Mutations in a minibinder against an Odoribacter sigma factor

The target was a sigma-70 family RNA polymerase sigma factor from Odoribacter.

Target sequence: MEEKDYALISDRELVDRLLIGDEEIVRYLFFDKCTPMFNYILHRFCPCQLDKNELINELYLYLQSDNWYKLRQFDFRSKLTTWLTVVAVRFFQKRKGVLMDYRNQSAPIKEEEKVFDFLPELISKMDVWNAIRKMNNERYRQVLVDLELKDLDPKVLAREMNVTVENLYNIRHRAVKQLIAVIREEEHYV

Starting minibinder, 63 residues: GKEKLKALLAYMKENASPEDAEIVEAAEEAFGSGMSEEQLNELVNLLKEESPELKDLIEEFYQ

Modelled complex:
Amino acid sequence: MEEKDYALISDRELVDRLLIGDEEIVRYLFFDKCTPMFNYILHRFCPCQLDKNELINELYLYLQSDNWYKLRQFDFRSKLTTWLTVVAVRFFQKRKGVLMDYRNQSAPIKEEEKVFDFLPELISKMDVWNAIRKMNNERYRQVLVDLELKDLDPKVLAREMNVTVENLYNIRHRAVKQLIAVIREEEHYV
Amino acid sequence: GKEKLKALLAYMKENASPEDAEIVEAAEEAFGSGMSEEQLNELVNLLKEESPELKDLIEEFYQ
């Protein structure tokens, strides 16, 4: 690249050159144009700020892997730098977990399940019903009613809702979080 | 509008799992303050594509 006026190159041309292994484009995109953004992300996930260029190179190698499989999915509905931001955040977040040895991520579900485990009484069920009615998300209310009060089979409910069981549990998690917030507001607990 | 997109990002951060909320926060911070409406829209669409949970939250916000 003679002129080094990379700022005028379109995102489509940048991607095309990445795919053929143009080393000057790799250096420009990952180690010049996007460096301020990558440094900001790395500051959040790696406070010690080890060798930033080494970590950026690992992101590059990740994207290059499997014949640029992930990059080939970019559909140009956004700016390339916006796409790279989201990819980088997810990549460095996963690396933070490995480097930090941050205990197994336990789902908050276990804590929300304890709330329901301590509500066996008919009076308790009426209080739960009242809290559910105060929730402003109809989908959350229905999931809580079906799973926690009616005790429907999660596999059956997921099929009826046309979602995976995993997604149903994610919906349940969010629903329980909202229910706990409603209950805590009634108890005037912060 | 821009305010609605900011409200959506706040909704996602408040309601997502810790892992996905962290992704939303980090992406927002990487752009710094003063994102345009177009940049906010692009970010939201990309977050929707990267996570089934965030997709659900976005769809729930607009219901």

All structures and binding effects described here were computed, not measured.

The first step was A30Y, in helix 2 of the binder, and the mutant was expected to bind far more avidly than the starting design. The alanine had touched only target I41. The tyrosine reached target M37, Y40, T85, K125 and M126, bridging segments that lie far apart in sequence. A large aromatic ring suits the methionines and tyrosine found there, and it presumably covered surface that a methyl group could not. A30Y was carried forward as the running best.

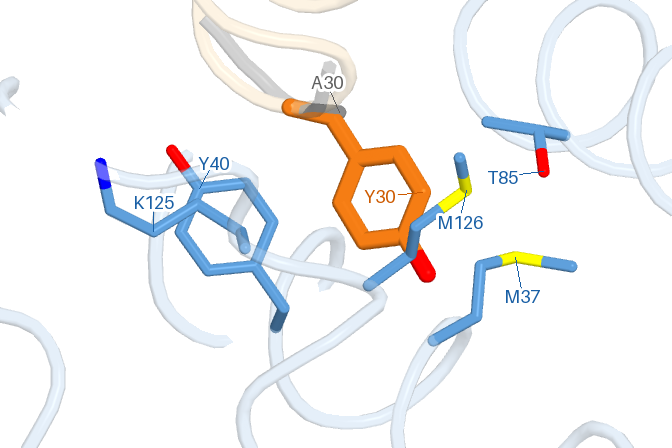
A30Y, with the old binder laid onto the new pose, showing the old side chain in gray, the new one in orange, and target M37, Y40, T85, K125 and M126 in blue. Only one of the repeated predictions is pictured each time, with dashes for its possible hydrogen bonds; the discussion ignores those that don't recur across predictions.

The I23L variant, also in helix 2, was predicted to bind about as well as the running best. Isoleucine had rested against target V89, R90 and Q93, and leucine kept the first two. Nearby, binder E19 picked up salt bridges to target R90 and K94, while binder E50 lost its hold on R90. Either aliphatic shape seemed to serve here, and I23 stayed.

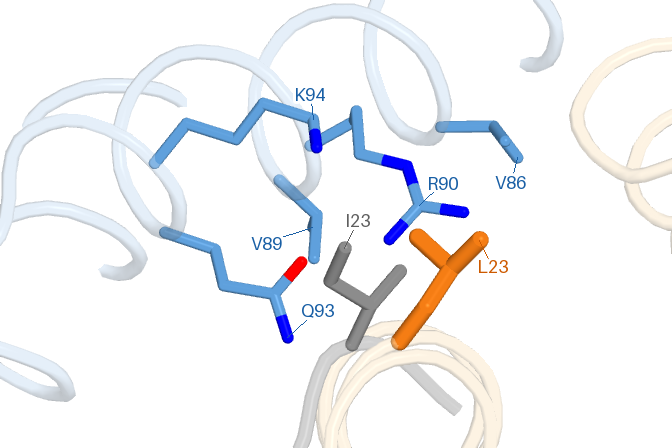
I23L beside target V86, V89, R90, Q93 and K94.

Under L46M, in binder helix 3, modelled binding was impaired. Leucine had lain against target T82, W83 and V86, and methionine kept all of these and added S78. In helix 2, however, binder A26 lost contact with target F45, and binder Y30 with target T85. The longer, more flexible side chain may have disturbed the seating of the neighbouring helix, so that touching more of the target locally brought no benefit. The mutation was dropped.

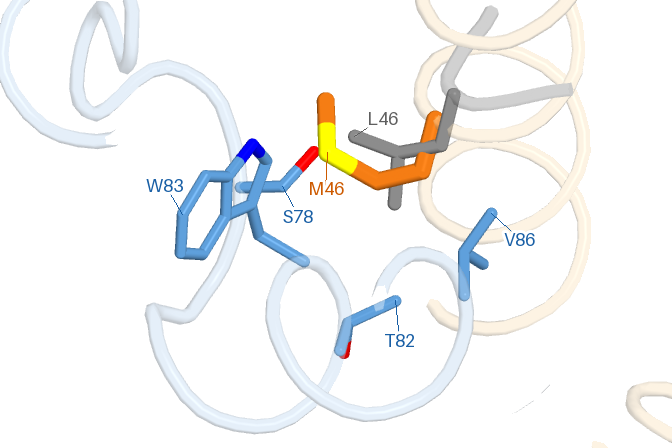
L46M with target S78, T82, W83 and V86.

The sequence containing A26V was computed to bind more tightly than the running best. This helix 2 position faced target R44, F45 and V89 both before and after the mutation. Valine probably filled the same largely nonpolar space more completely. Binder E29 also gained a hydrogen bond to target Y40, and binder E50 a salt bridge to target R90. The running best became A26V/A30Y.

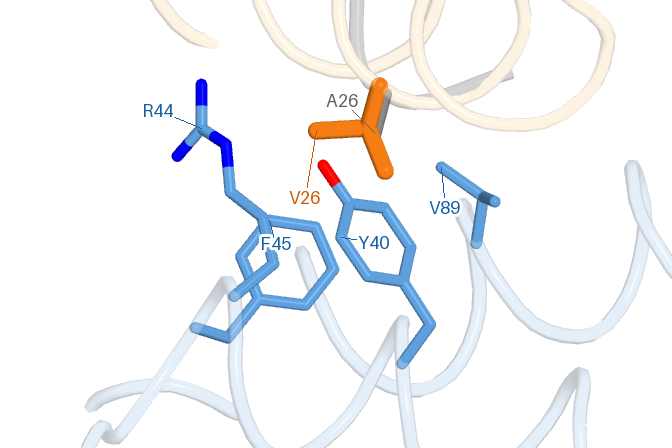
A26V with target Y40, R44, F45 and V89, the old binder superposed on the new pose.

According to the prediction, F31S made the binder worse at holding the target. The phenylalanine, at the end of helix 2, had leaned on target T82 and T85, whereas serine found no lasting partner. The pose shifted and binder Y30 came away from T85, and new contacts elsewhere, including a salt bridge from binder D20 to target R90, did not compensate. The likely cost was the loss of a ring covering the two threonines. F31 was retained.

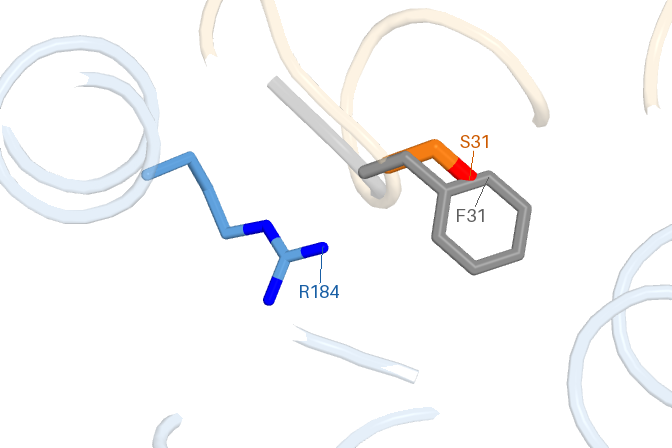
F31S with target R184, the old binder superposed on the new pose.

Per the model, binding after E42D moved neither up nor down relative to the running best. Both acids sat against target S78 from binder helix 3, and the rest of the interface was unchanged. That contact apparently did not need the extra methylene of glutamate. The running best kept E42.

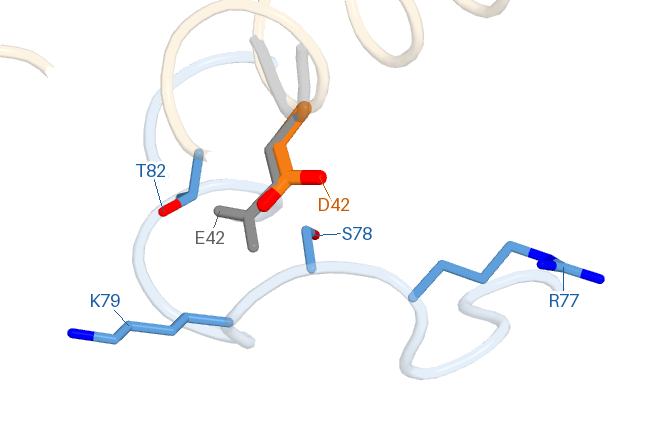
E42D near target R77, S78, K79 and T82.

The G32N mutant, altered in the loop after binder helix 2, was expected to bind less avidly than the running best. Glycine had only grazed target T164, and asparagine made no persistent contact, so the direct contacts explained little, although binder Y30 again lost target T85. Glycine at the end of a helix often takes a backbone conformation that is costlier for other residues, but asparagine usually tolerates it fairly well, so that explanation remained tentative. G32 stayed.

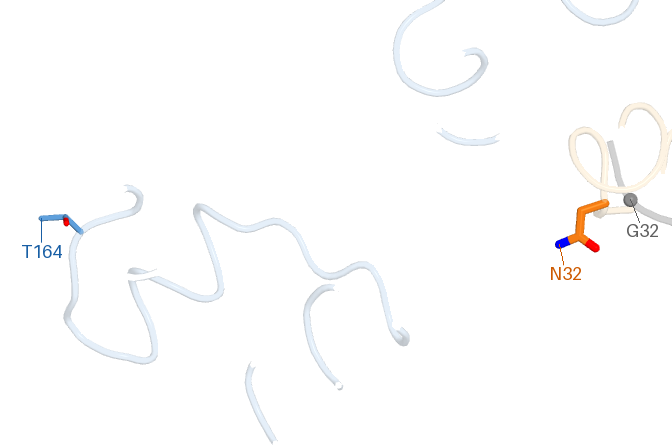
G32N with target T164.

The E19T variant, early in binder helix 2, was predicted to bind far worse. Threonine touched target Q93 just as glutamate had, but the pose shifted. Binder E29 no longer lay against target R44, and the salt bridge between binder E50 and target R90 was lost. A beta-branched side chain can be awkward in a helix and might have caused the shift, though the local contact did not account for so large an effect. The mutation was not kept.

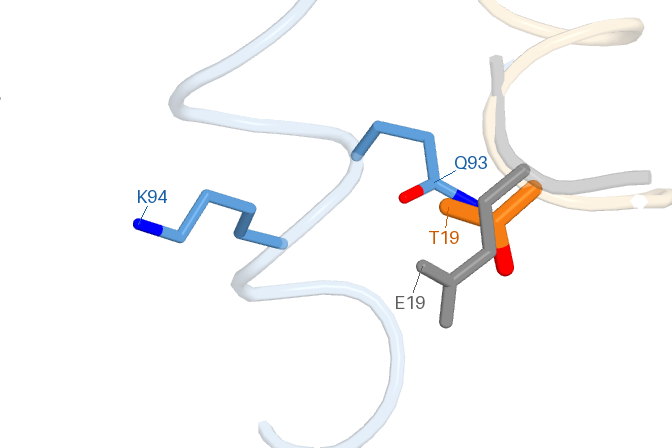
E19T beside target Q93 and K94.

Under L46D, computed binding to the target was severely impaired. Aspartate gave up the leucine's contacts with target W83 and V86, lying instead against target S78 and T82 and forming hydrogen bonds to T82 and the backbone of target K79. The binder as a whole adopted a different pose. Burying a carboxylate against tryptophan and valine is expensive, and the binder probably rearranged to give the charge polar partners. The running best remained A26V/A30Y.

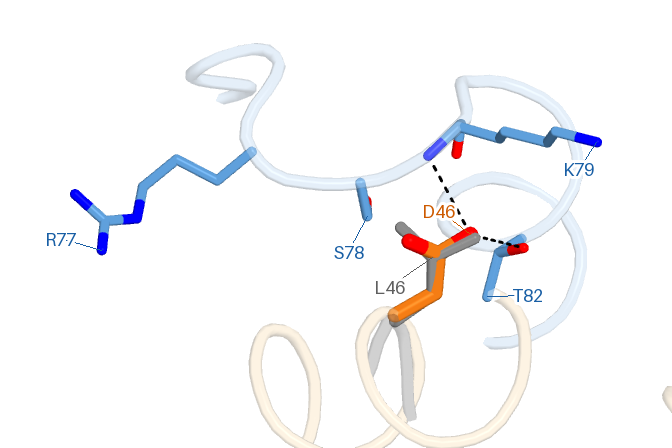
L46D with target R77, S78, K79 and T82, the old binder superposed on the new pose.

The sequence containing L46A was modelled as binding more tightly than the running best. Alanine still touched target T82 and V86 but no longer reached W83. Binder D20 gained a salt bridge to target R90, binder E42 reached target K79, and binder E19 formed a backbone hydrogen bond with target Q93, while some contacts lapsed, including that of binder Y30 with target T85. Taken with methionine and aspartate, this suggested that the position suited a small nonpolar residue, perhaps because it let helix 3 settle more comfortably on the target. The running best became A26V/A30Y/L46A.

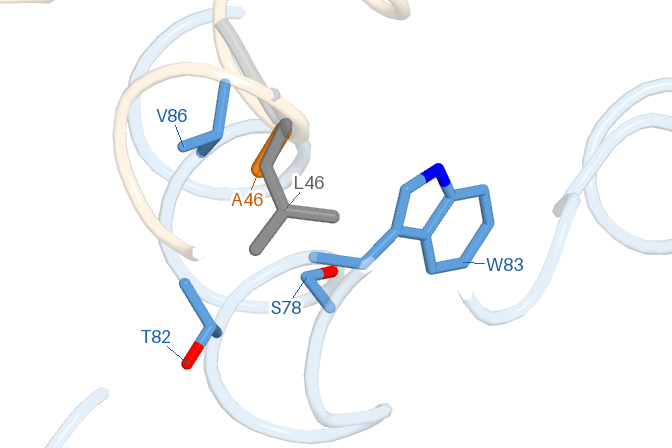
L46A with target S78, T82, W83 and V86, the old binder superposed on the new pose.

According to the prediction, E29D left the binder no better or worse at holding the target. From helix 2, glutamate had made a hydrogen bond to target Y40 and had lain along target R44 in a salt bridge. The shorter aspartate kept only the salt bridge, which suggested that the charge pair was the important part. E29 was left in place.

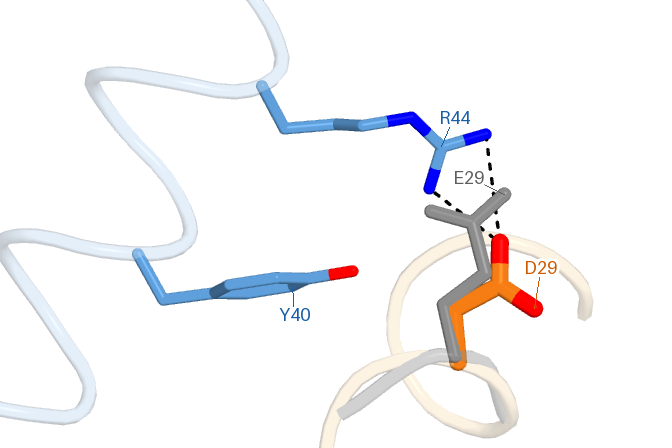
E29D with target Y40 and R44.

Per the model, binding after F31H stayed about level with the running best. In this background the phenylalanine had touched target T82, T85 and M126 and made a backbone hydrogen bond with target S124. Histidine kept only T85, while binder L43 came into contact with T82. Since serine had fared worse here, albeit before L46A, a flat ring against T85 may have been sufficient even when fairly polar. The running best kept F31.

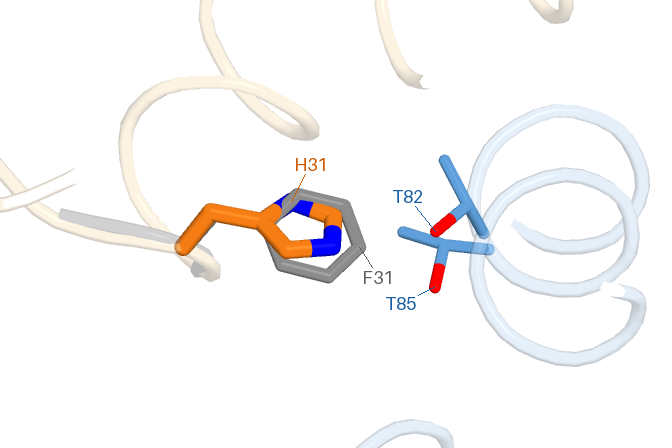
F31H with target T82 and T85, the old binder superposed on the new pose.

The E29I mutant was expected to bind less avidly than the running best. Isoleucine found nonpolar contacts with target Y40, W129 and R133, but gave up the glutamate's hydrogen bond to Y40 and salt bridge to target R44. Binder E25 and V26 also lost R44, and binder E22 switched its salt bridge from target K96 to R44. Set beside the tolerated aspartate, this implied that an acid at position 29 helped organize the contacts around that arginine. The mutation was dropped.

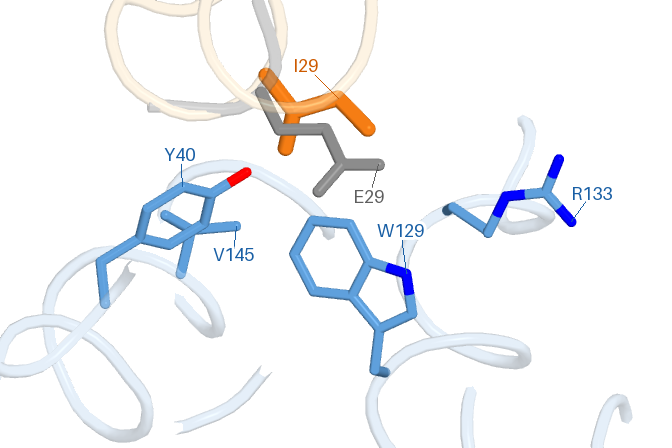
E29I with target Y40, W129, R133 and V145, the old binder superposed on the new pose.

The E19S variant was predicted to bind about as well as the running best. Glutamate's contact at this stage was a backbone hydrogen bond with target Q93, which serine preserved, and binder L43 gained a contact with target T82. Neither the length nor the charge of the side chain seemed necessary. The running best was unchanged.

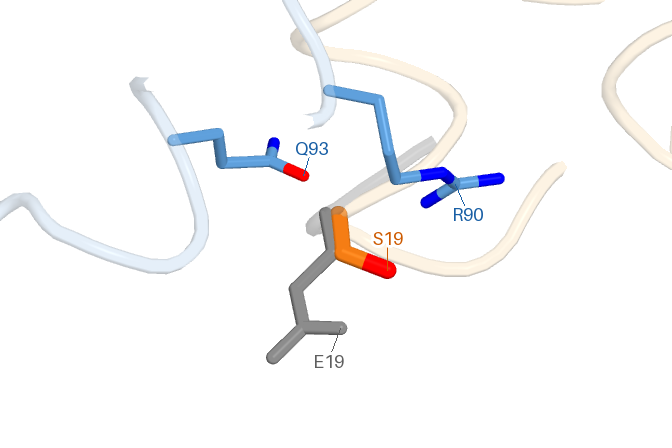
E19S near target R90 and Q93.

Under E19D, modelled binding was preserved. Aspartate kept the backbone hydrogen bond with target Q93 and also rested against that residue, while binder E29 and E49 eased away from target R44 and F74, respectively. With two unbranched replacements tolerated, branching remained a plausible cause of the threonine result, although threonine had been tried before L46A and the comparison was imperfect. E19 stayed.

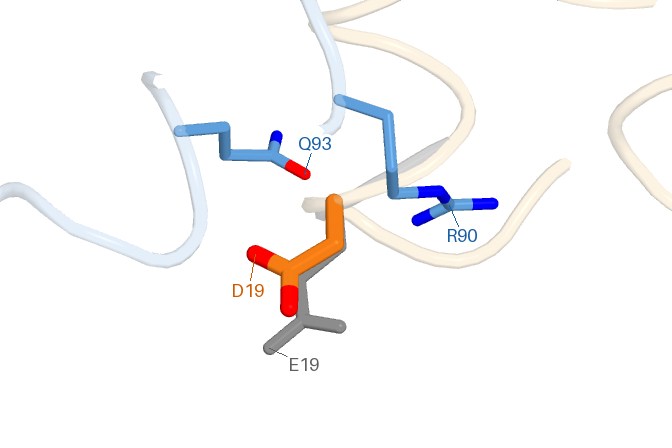
E19D with target R90 and Q93, the old binder superposed on the new pose.

The best design of the series was A26V/A30Y/L46A. It was predicted to bind far better than the starting design, and its interface was modelled with confidence.

Final sequence: GKEKLKALLAYMKENASPEDAEIVEVAEEYFGSGMSEEQLNELVNALKEESPELKDLIEEFYQ

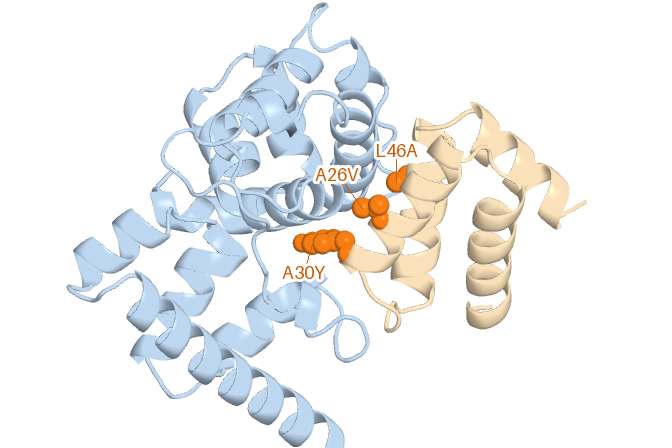
The whole final complex, with the target in pale blue, the binder in pale orange, and the side chains of binder V26, Y30 and A46 as orange spheres.

Overall, the predictions favored a binder presenting helices 2 and 3 with nonpolar side chains sized to each site. On helix 2, that meant a large aromatic at position 30 against target M37, Y40, K125 and M126, which gave the largest gain, and valine over alanine at 26 against target R44, F45 and V89. They accepted isoleucine or leucine at 23 and preferred a ring at 31, over target T85. On helix 3, they favored a small nonpolar residue at 46, facing target T82 and V86.

Around this core, the favored design paired acids with the target's basic residues: binder E25 and E29 with target R44, binder D20 with target R90, binder E22 with target K96, and binder E50 with target K70 and R90. Of these, only position 29 was varied, and there charge appeared to matter more than length. Binder position 42 accepted either acid, and 19 accepted glutamate, aspartate or serine. The predictions weighed most heavily against aspartate at binder position 46 and threonine at 19, and also against methionine at 46, isoleucine at 29, serine at 31 and asparagine in place of the loop glycine at 32.